# Fitting a minibinder to an alanine-rich helix and its flanking loops

The surface covered here is a shallow patch on a DUF1937 domain-containing protein: an exposed helix lined with small alanines, bordered by loops that carry basic and aromatic side chains. The binder is a minibinder, a small helical protein of 81 residues. Every structure and every effect on binding described below came from computation, not from an experiment, and is best read as a reasonable guess.

Target sequence: MRHEVINWGVLFAPEVRDRWEGRVFFGAGPATVAKFTAGDAPAYLASPYTKIAQRGGKWAYDLSLAASAQAAREMGRLARCGVSAISPIVQSAEIVHFERALAAAGQMLDPLDANFWESWCRPLLNVSCAVVVPDIDGWAQSDGVFREVMWTLQETQRPVFFYAEARHD

Starting binder sequence: MAKISPAKRARWRKLFRRLSKEQAINTLYWFGPDATKEELEKMTRAELSELFEEVLDEDAAFFENYPDSGLDELEELVDKQ

A model of the two together, with the target as the first chain:
Amino acid sequence: MRHEVINWGVLFAPEVRDRWEGRVFFGAGPATVAKFTAGDAPAYLASPYTKIAQRGGKWAYDLSLAASAQAAREMGRLARCGVSAISPIVQSAEIVHFERALAAAGQMLDPLDANFWESWCRPLLNVSCAVVVPDIDGWAQSDGVFREVMWTLQETQRPVFFYAEARHD
Amino acid sequence: MAKISPAKRARWRKLFRRLSKEQAINTLYWFGPDATKEELEKMTRAELSELFEEVLDEDAAFFENYPDSGLDELEELVDKQ
């Protein structure tokens, strides 16, 4: 299945919610996640990066720090509720921050290479028992978050937890 | 109050001075503020060096804590091209 355009309507629209009952949870903070993920596998924190870590089309270190800090804050909330989690954003941001030294040698990993980082994240997603989507500003506009959620729902039986409430338009 | 030690500052300065202008621009582009590569290309080597000194102060924790073994490897990579 090709996903070229974000479409949250396939999950959030009232007419499709019965289809995802028991798989997709809305308004689901860390305490709710804890009720469903007490096991041997970690939760996967799906949070935005690429679009929020740039200014005028250029990768910006300060915005990358902010994106990582937002993910880390949510990781802390999960940890306080006893949820072990993986954040590919916290991990990849640290990698690219230290990779800046290699720019002198022309070898820095490109922080905005969406294809590379999506492939790099796949094993982390594969070992996780659930996907958690915090309501960090920019989450709804993240291609990566959308693809990770859709892959999880389409290719596994694992749940997805959105902090965001369901829409009742 | 974390500051880069004089020894580590001298080591980074020595590395930067060995860079070609293109390598220096790449370094500043990824560490520095909102400068474009075109803006950096218009700067002299002296101006690029002065900007690097500012970067060392602004991101002192990064440069101070970068492993010495990593700096050894970086020096070797820069010497290859």

On the target, the helical part of the patch runs from His97 and Phe98 through Arg100, Ala101 and Leu102 to Ala105. Beside it lie a loop with Arg55, Lys58 and Trp59, and another with Gln107, Met108 and Pro111.

In the starting model, binder helix 2 supplied much of the contact. Its Trp30 lay against target Trp59, Ala103, Met108 and Pro111, while its Phe31 covered Arg100 and Ala101. Binder Asp34 and Asp59 formed salt bridges with target Arg55 and Arg100. Binder Phe62, Tyr66, Leu74 and Leu77 extended the nonpolar contact along the alanine-rich helix. Each variant below is compared with the current lead, which at first is this starting design.

## A35L + V78A

Ala35 sits in a binder loop, where its backbone hydrogen-bonded to target Lys58. Val78, on helix 6, only grazed target Ala104. The variant enlarged the first side chain and trimmed the second.

It was a poorer predicted binder, and the starting design remained the lead. The model gave no dependable placement for either new residue, so the contacts cannot explain the loss. Leucine's extra bulk beside the Lys58 loop may have been unwelcome, but the pair was not separated.

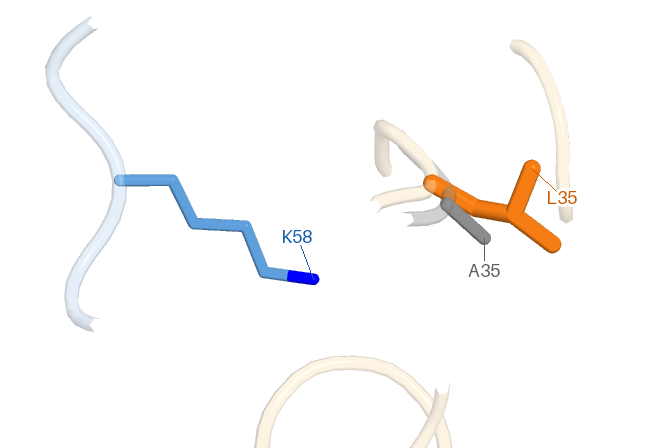
Close-up of A35L near target Lys58, with the old side chain in gray, the new one in orange and the target's residues in blue. Throughout, dashed lines are the polar contacts of just the one model drawn; some don't hold up in repeat predictions, and the text doesn't count them.

## D59W

Asp59, in a binder loop, formed a salt bridge with target Arg100. This single replacement exchanged its small negative side chain for a large, neutral aromatic one.

The variant was predicted to bind far more weakly and was set aside. Its interface could not be modelled with confidence, but tryptophan has no charge with which to answer Arg100, and losing that pairing is a likely part of the cost.

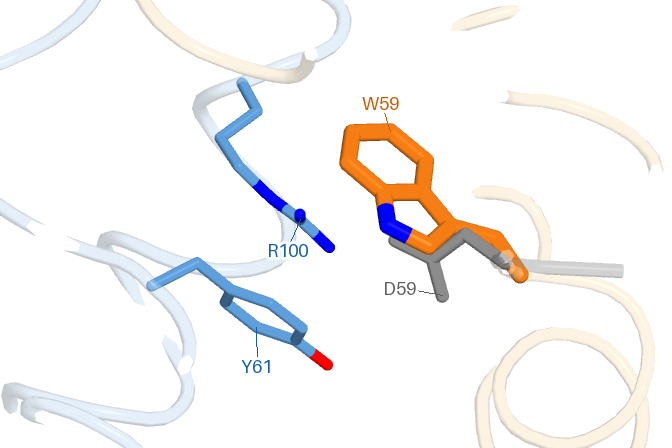
Close-up of D59W, laid onto the earlier design's pose, with target Tyr61 and Arg100.

## L74V

Leu74, on binder helix 6, touched target Ala101 and Leu102. Valine kept the nonpolar character but shortened the side chain.

This variant was superior by the score and became the current lead. Val74 still met Ala101 but no longer reached Leu102. Elsewhere, binder Trp12 gained contact with Ala101, and binder Asp59 gained a hydrogen bond and closer contact with target Tyr61. Those gains may have outweighed the lost one, though the contacts do not show how the smaller side chain would have produced them.

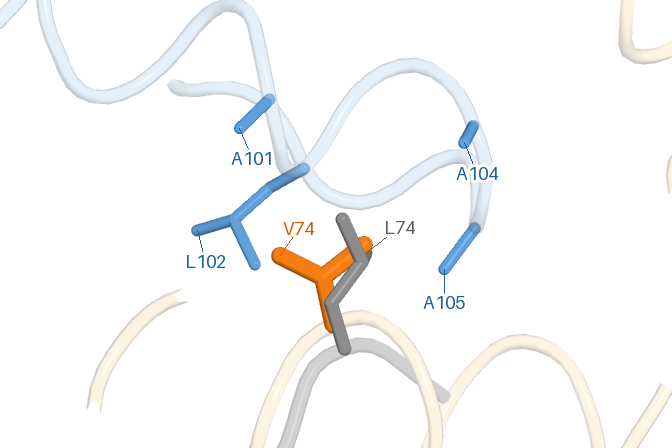
Close-up of L74V with target Ala101, Leu102, Ala104 and Ala105.

## F62I + L77P

Phe62, on binder helix 5, rested against target His97 and Phe98. Leu77, on helix 6, covered target Gln107. The variant replaced the aromatic ring with a branched aliphatic chain and put a proline into the helix.

The combination was expected to reduce affinity severely, and the L74V design stayed in the lead. Neither new residue had a trustworthy position. Proline commonly disrupts helices, which may account for part of the damage, but the share owed to F62I is unknown.

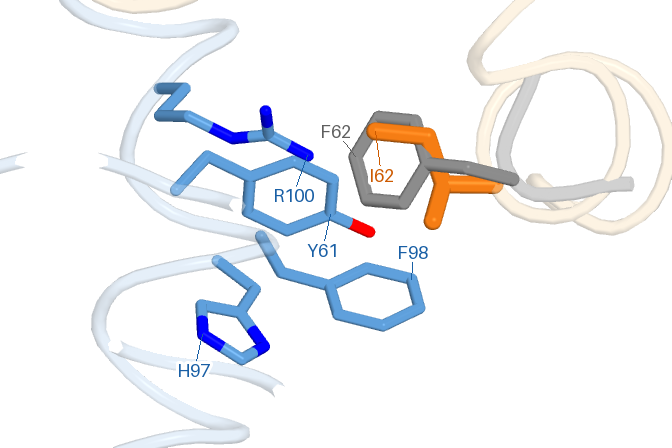
Close-up of F62I, laid onto the earlier design's pose, with target Tyr61, His97, Phe98 and Arg100.

## W30Y + D34E

In the current lead, Trp30 on binder helix 2 touched target Trp59, Arg100, Ala103, Met108 and Pro111. Asp34, in the following loop, held its salt bridge with target Arg55. The replacements kept an aromatic ring at one position and a negative charge at the other.

Together they were predicted to bind more weakly, so the lead did not change. Tyr30 kept Trp59, Met108 and Pro111 but lost Arg100 and Ala103, while Glu34 preserved the salt bridge. The recently gained contacts of binder Trp12 and Asp59 with Ala101 and Tyr61 also disappeared. Tyrosine's smaller ring system may have covered less of the target in this setting, although the pair leaves its own effect unresolved.

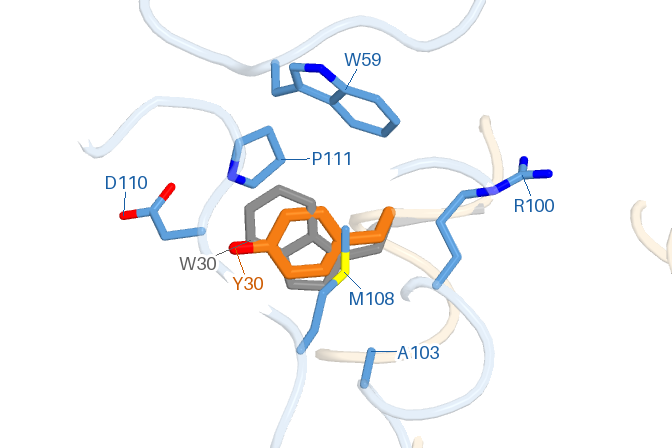
Close-up of W30Y with target Trp59, Arg100, Ala103, Met108, Asp110 and Pro111.

## F31Y + Y66F

Phe31, on binder helix 2, covered target Arg100 and Ala101. Tyr66, in a loop, lay against target Phe98 and Ala101, and its side chain hydrogen-bonded to the backbone of Phe98. In effect, the variant added a hydroxyl at position 31 and removed one at position 66.

It was far inferior by the score, leaving the lead in place. No reliable contacts could be read for either new side chain. Phenylalanine cannot make the hydrogen bond that Tyr66 made, a plausible contribution to the loss, but the effects of the two edits cannot be divided.

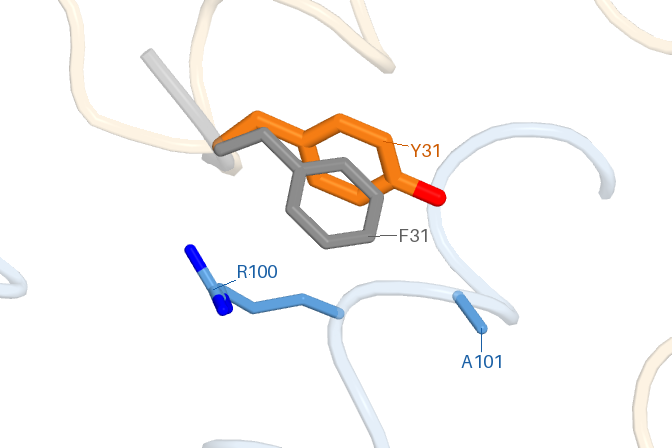
Close-up of F31Y with target Arg100 and Ala101.

## F31E + V74M

Phe31 again began against target Arg100 and Ala101, and Val74 against Ala101. This variant placed a negative charge at the first position and a longer, flexible nonpolar chain at the second.

The pair was expected to hurt binding badly and was not carried forward. The model did not settle on a clear position for either residue. Glutamate could in principle attract Arg100, but it gives up the ring's nonpolar surface beside Ala101, which may have mattered more. V74M could also have contributed.

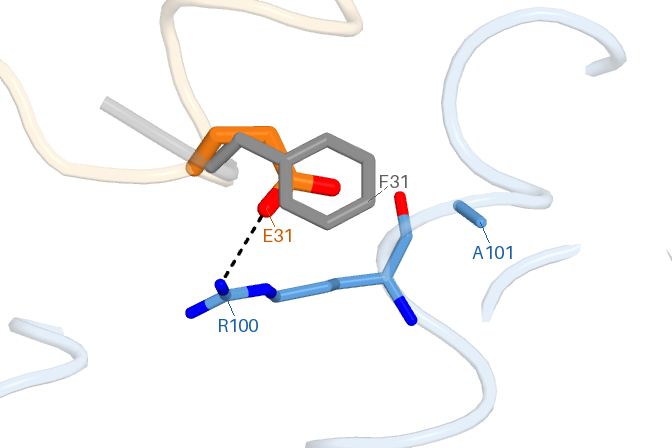
Close-up of F31E with target Arg100 and Ala101.

## Q23L + P33N

Gln23, on binder helix 2, made only slight contact with target Ala104. Pro33, in the loop after that helix, hydrogen-bonded through its backbone to target Lys58. The replacements were a nonpolar leucine and a polar asparagine.

The variant was predicted to bind more tightly and became the new lead. Leu23 now sat firmly against Ala104, and Asn33 retained the backbone hydrogen bond. Binder Thr27 also gained a side-chain hydrogen bond to the backbone of Ala104, while the contacts of Trp12 with Ala101 and of Asp59 with Tyr61 were lost. Leucine's nonpolar surface is a natural match for alanine, so Q23L probably helped, but P33N may share the credit.

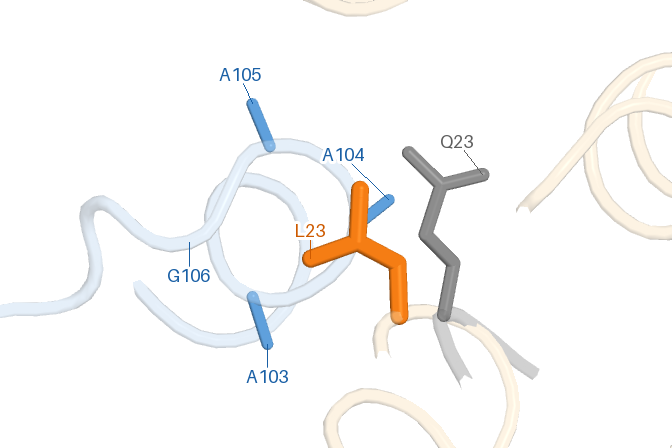
Close-up of Q23L with target Ala103, Ala104, Ala105 and Gly106.

## N26S + W30Y

Asn26, on binder helix 2, used its side chain to hydrogen-bond to the backbone of target Ala103. Trp30 touched Trp59, Ala103, Met108 and Pro111. The variant shortened the polar side chain and brought tyrosine back to position 30.

This was a poorer predicted binder than the current lead, which was retained. Ser26 merely skimmed Ala103 without the hydrogen bond, and Tyr30 kept all of the tryptophan's contacts except Ala103. Binder Phe62 gained contact with Arg100. The missing Asn26 hydrogen bond is a reasonable suspect, but W30Y was changed at the same time.

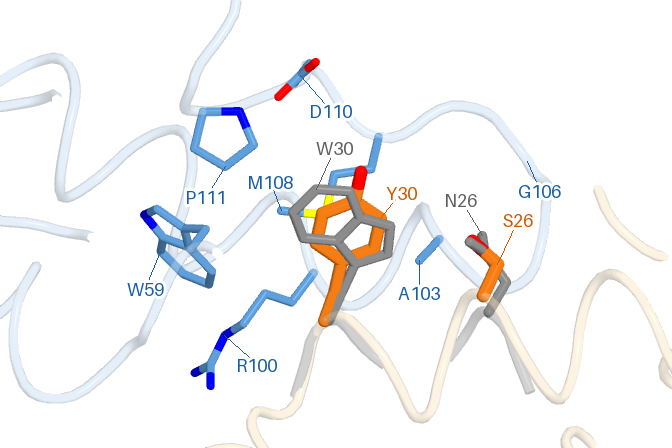
Close-up of W30Y and N26S with target Trp59, Arg100, Ala103, Gly106, Met108, Asp110 and Pro111.

## D34E + V74L

Asp34 formed the salt bridge with target Arg55, and Val74 lay against Ala101. Glutamate lengthened the acidic side chain, and leucine restored the starting residue at position 74.

The predicted affinity was essentially unchanged, and the existing lead was kept. Glu34 lost the salt bridge and only brushed Lys58. Leu74 touched both Ala101 and Leu102, binder Phe62 gained Ala101, and binder Val78 lost Ala104. These gains and losses may roughly have cancelled.

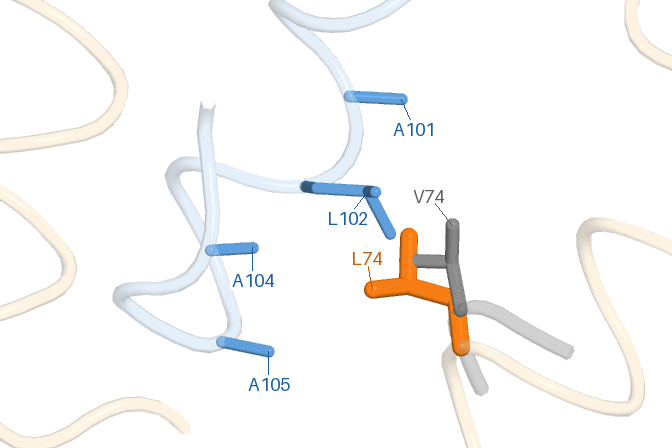
Close-up of V74L with target Ala101, Leu102, Ala104 and Ala105.

## L19I

Leu19, in a binder loop, rested on target Ala104. Isoleucine changed the shape of the side chain while keeping its size and nonpolar character.

By the score, the variant was level with the lead, which stayed as it was. Ile19 kept the contact with Ala104, as might be expected from such similar chemistry. Binder Trp12 gained Ala101, while the Asp34 salt bridge with Arg55 and the Val78 contact with Ala104 were lost.

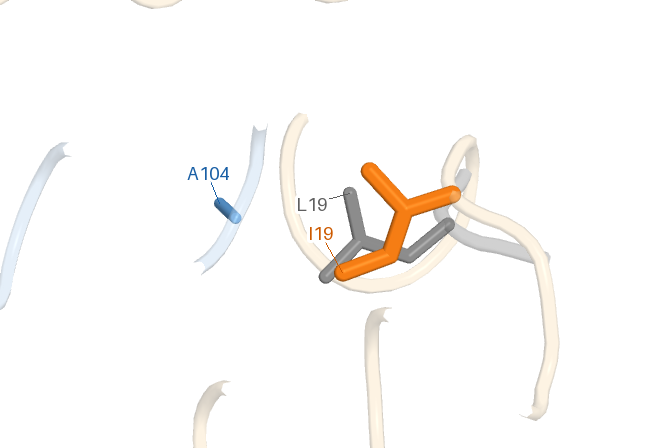
Close-up of L19I with target Ala104.

## Y29D + D59F

Tyr29, on binder helix 2, lay against target Lys58 and hydrogen-bonded to it through its backbone. Asp59 paired with Arg100. The variant introduced a negative charge at position 29 and removed one at position 59.

It was expected to reduce affinity greatly, and the lead remained. Asp29 formed a salt bridge with Lys58, while Phe59 met Tyr61 instead of pairing with Arg100. Phe31 lost Ala101, Asn33 lost its backbone hydrogen bond to Lys58, and Asp34 lost its salt bridge with Arg55. The new charge pair evidently did not make up for the other changes; the missing partner for Arg100 is one likely reason, in keeping with D59W.

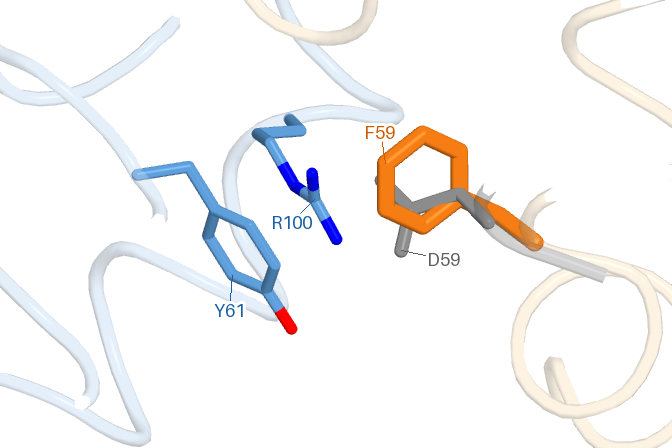
Close-up of D59F with target Tyr61 and Arg100.

## F62L + Q81F

Phe62 rested on target Phe98, and Gln81, in a loop near the binder's end, barely met Ala105. The variant removed an aromatic ring at one position and added one at the other.

The score placed it far below the lead, which was retained. Yet Leu62 touched both His97 and Phe98, Phe81 lay against Ala105, and binder Trp12 and Asp59 gained contacts with Ala101 and Tyr61. The contacts therefore do not explain the result. Losing the aromatic ring opposite Phe98 may have mattered, but Q81F could be equally responsible.

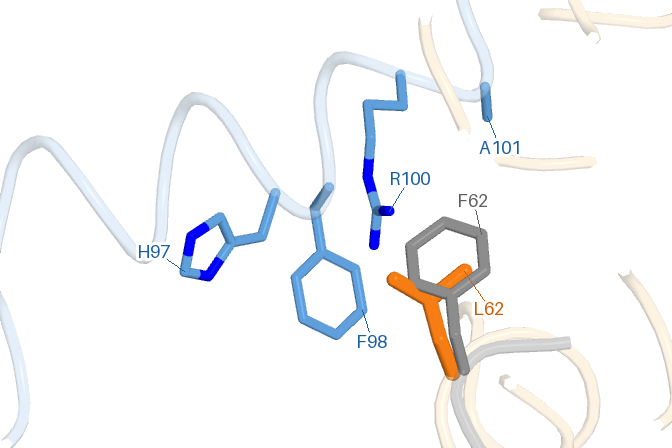
Close-up of F62L with target His97, Phe98, Arg100 and Ala101.

## L19M + W30V

Leu19 covered Ala104, and Trp30 touched Trp59, Ala103, Met108 and Pro111. The replacements were a flexible methionine and a small, nonaromatic valine.

Binding was predicted to be much weaker, so the lead held. Met19 kept Ala104, but Val30 lost Trp59 and Pro111 while touching Arg100, Ala103 and Met108. Asn26 lost its hydrogen bond to Ala103, Phe31 its contact with Ala101, and Asp34 its salt bridge, despite new contacts from Leu23 to Ala105 and Phe62 to Ala101. Valine is probably too small, and lacks the ring, to cover what tryptophan covered.

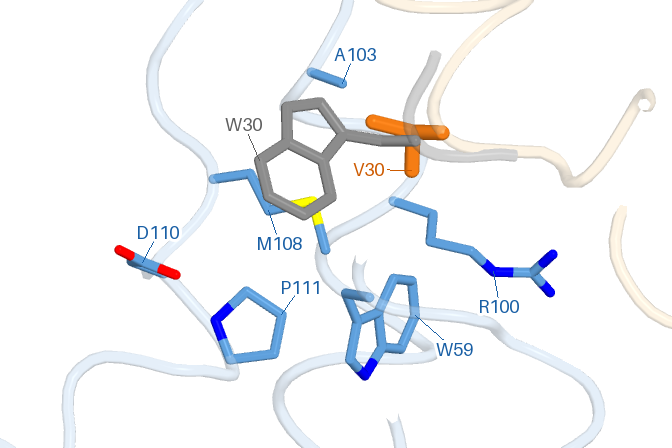
Close-up of W30V with target Trp59, Arg100, Ala103, Met108, Asp110 and Pro111.

## W30Y + G70S

Trp30 again started against Trp59, Ala103, Met108 and Pro111. Gly70, on binder helix 6, had no steady contact with the target. Tyrosine was paired this time with a serine at position 70.

The variant was a better predicted binder and replaced the lead. Tyr30 kept every one of the tryptophan's contacts, including Ala103. The backbone hydrogen bond of Asn33 moved from Lys58 to Arg55, and Val78 gained Ala105. Ser70 still did not touch the target; since glycine tends to loosen helices, serine may have steadied this one, but the edits were not tested apart.

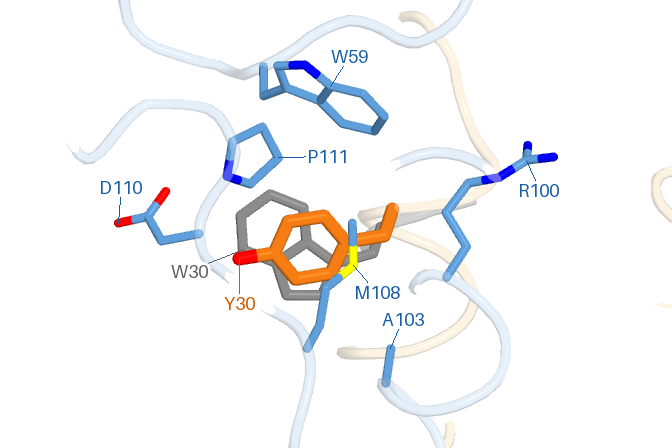
Close-up of W30Y with target Trp59, Arg100, Ala103, Met108, Asp110 and Pro111.

## The completed design

The last lead was the best design overall. It combined L74V, Q23L, P33N, W30Y and G70S, and was predicted to bind far more tightly than the starting design.

Final binder sequence: MAKISPAKRARWRKLFRRLSKELAINTLYYFGNDATKEELEKMTRAELSELFEEVLDEDAAFFENYPDSSLDEVEELVDKQ

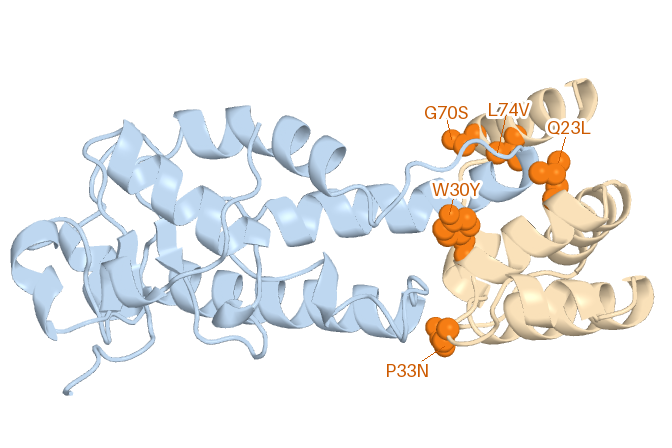
The whole final complex, with the target in pale blue, the binder in pale orange and the side chains that differ from the start shown as orange spheres.

## What this target wants from a binder

The predictions favor a nonpolar surface over the alanine-rich helix, framed by well-placed polar contacts. Opposite Ala104, leucine at binder position 23 looks suitable, and position 19 accepts leucine or isoleucine about equally. Position 74 needs only a modest aliphatic side chain: valine first scored better than leucine, but a later return to leucine, made alongside D34E, changed little.

Aromatic residues appear to matter at binder positions 30, 31, 62 and 66. Position 30 faces Trp59, Met108 and Pro111, where tyrosine can serve if its neighbors are favorable; its results varied with the accompanying edits, while valine fared badly in its pair. Phe31, Phe62 and Tyr66 are best kept, although their replacements were tried only in combinations.

The clearest polar requirement is an acid at position 59 to face Arg100, since D59W alone was strongly unfavorable. Asn26, which holds the backbone of Ala103, also seems worth keeping. Asp34 can pair with Arg55, but losing that salt bridge did not always lower the score.

The predictions advise against aromatic residues at position 59 and, less certainly, against proline in helix 6, extra bulk at position 35 and a negative charge at positions 29 or 31.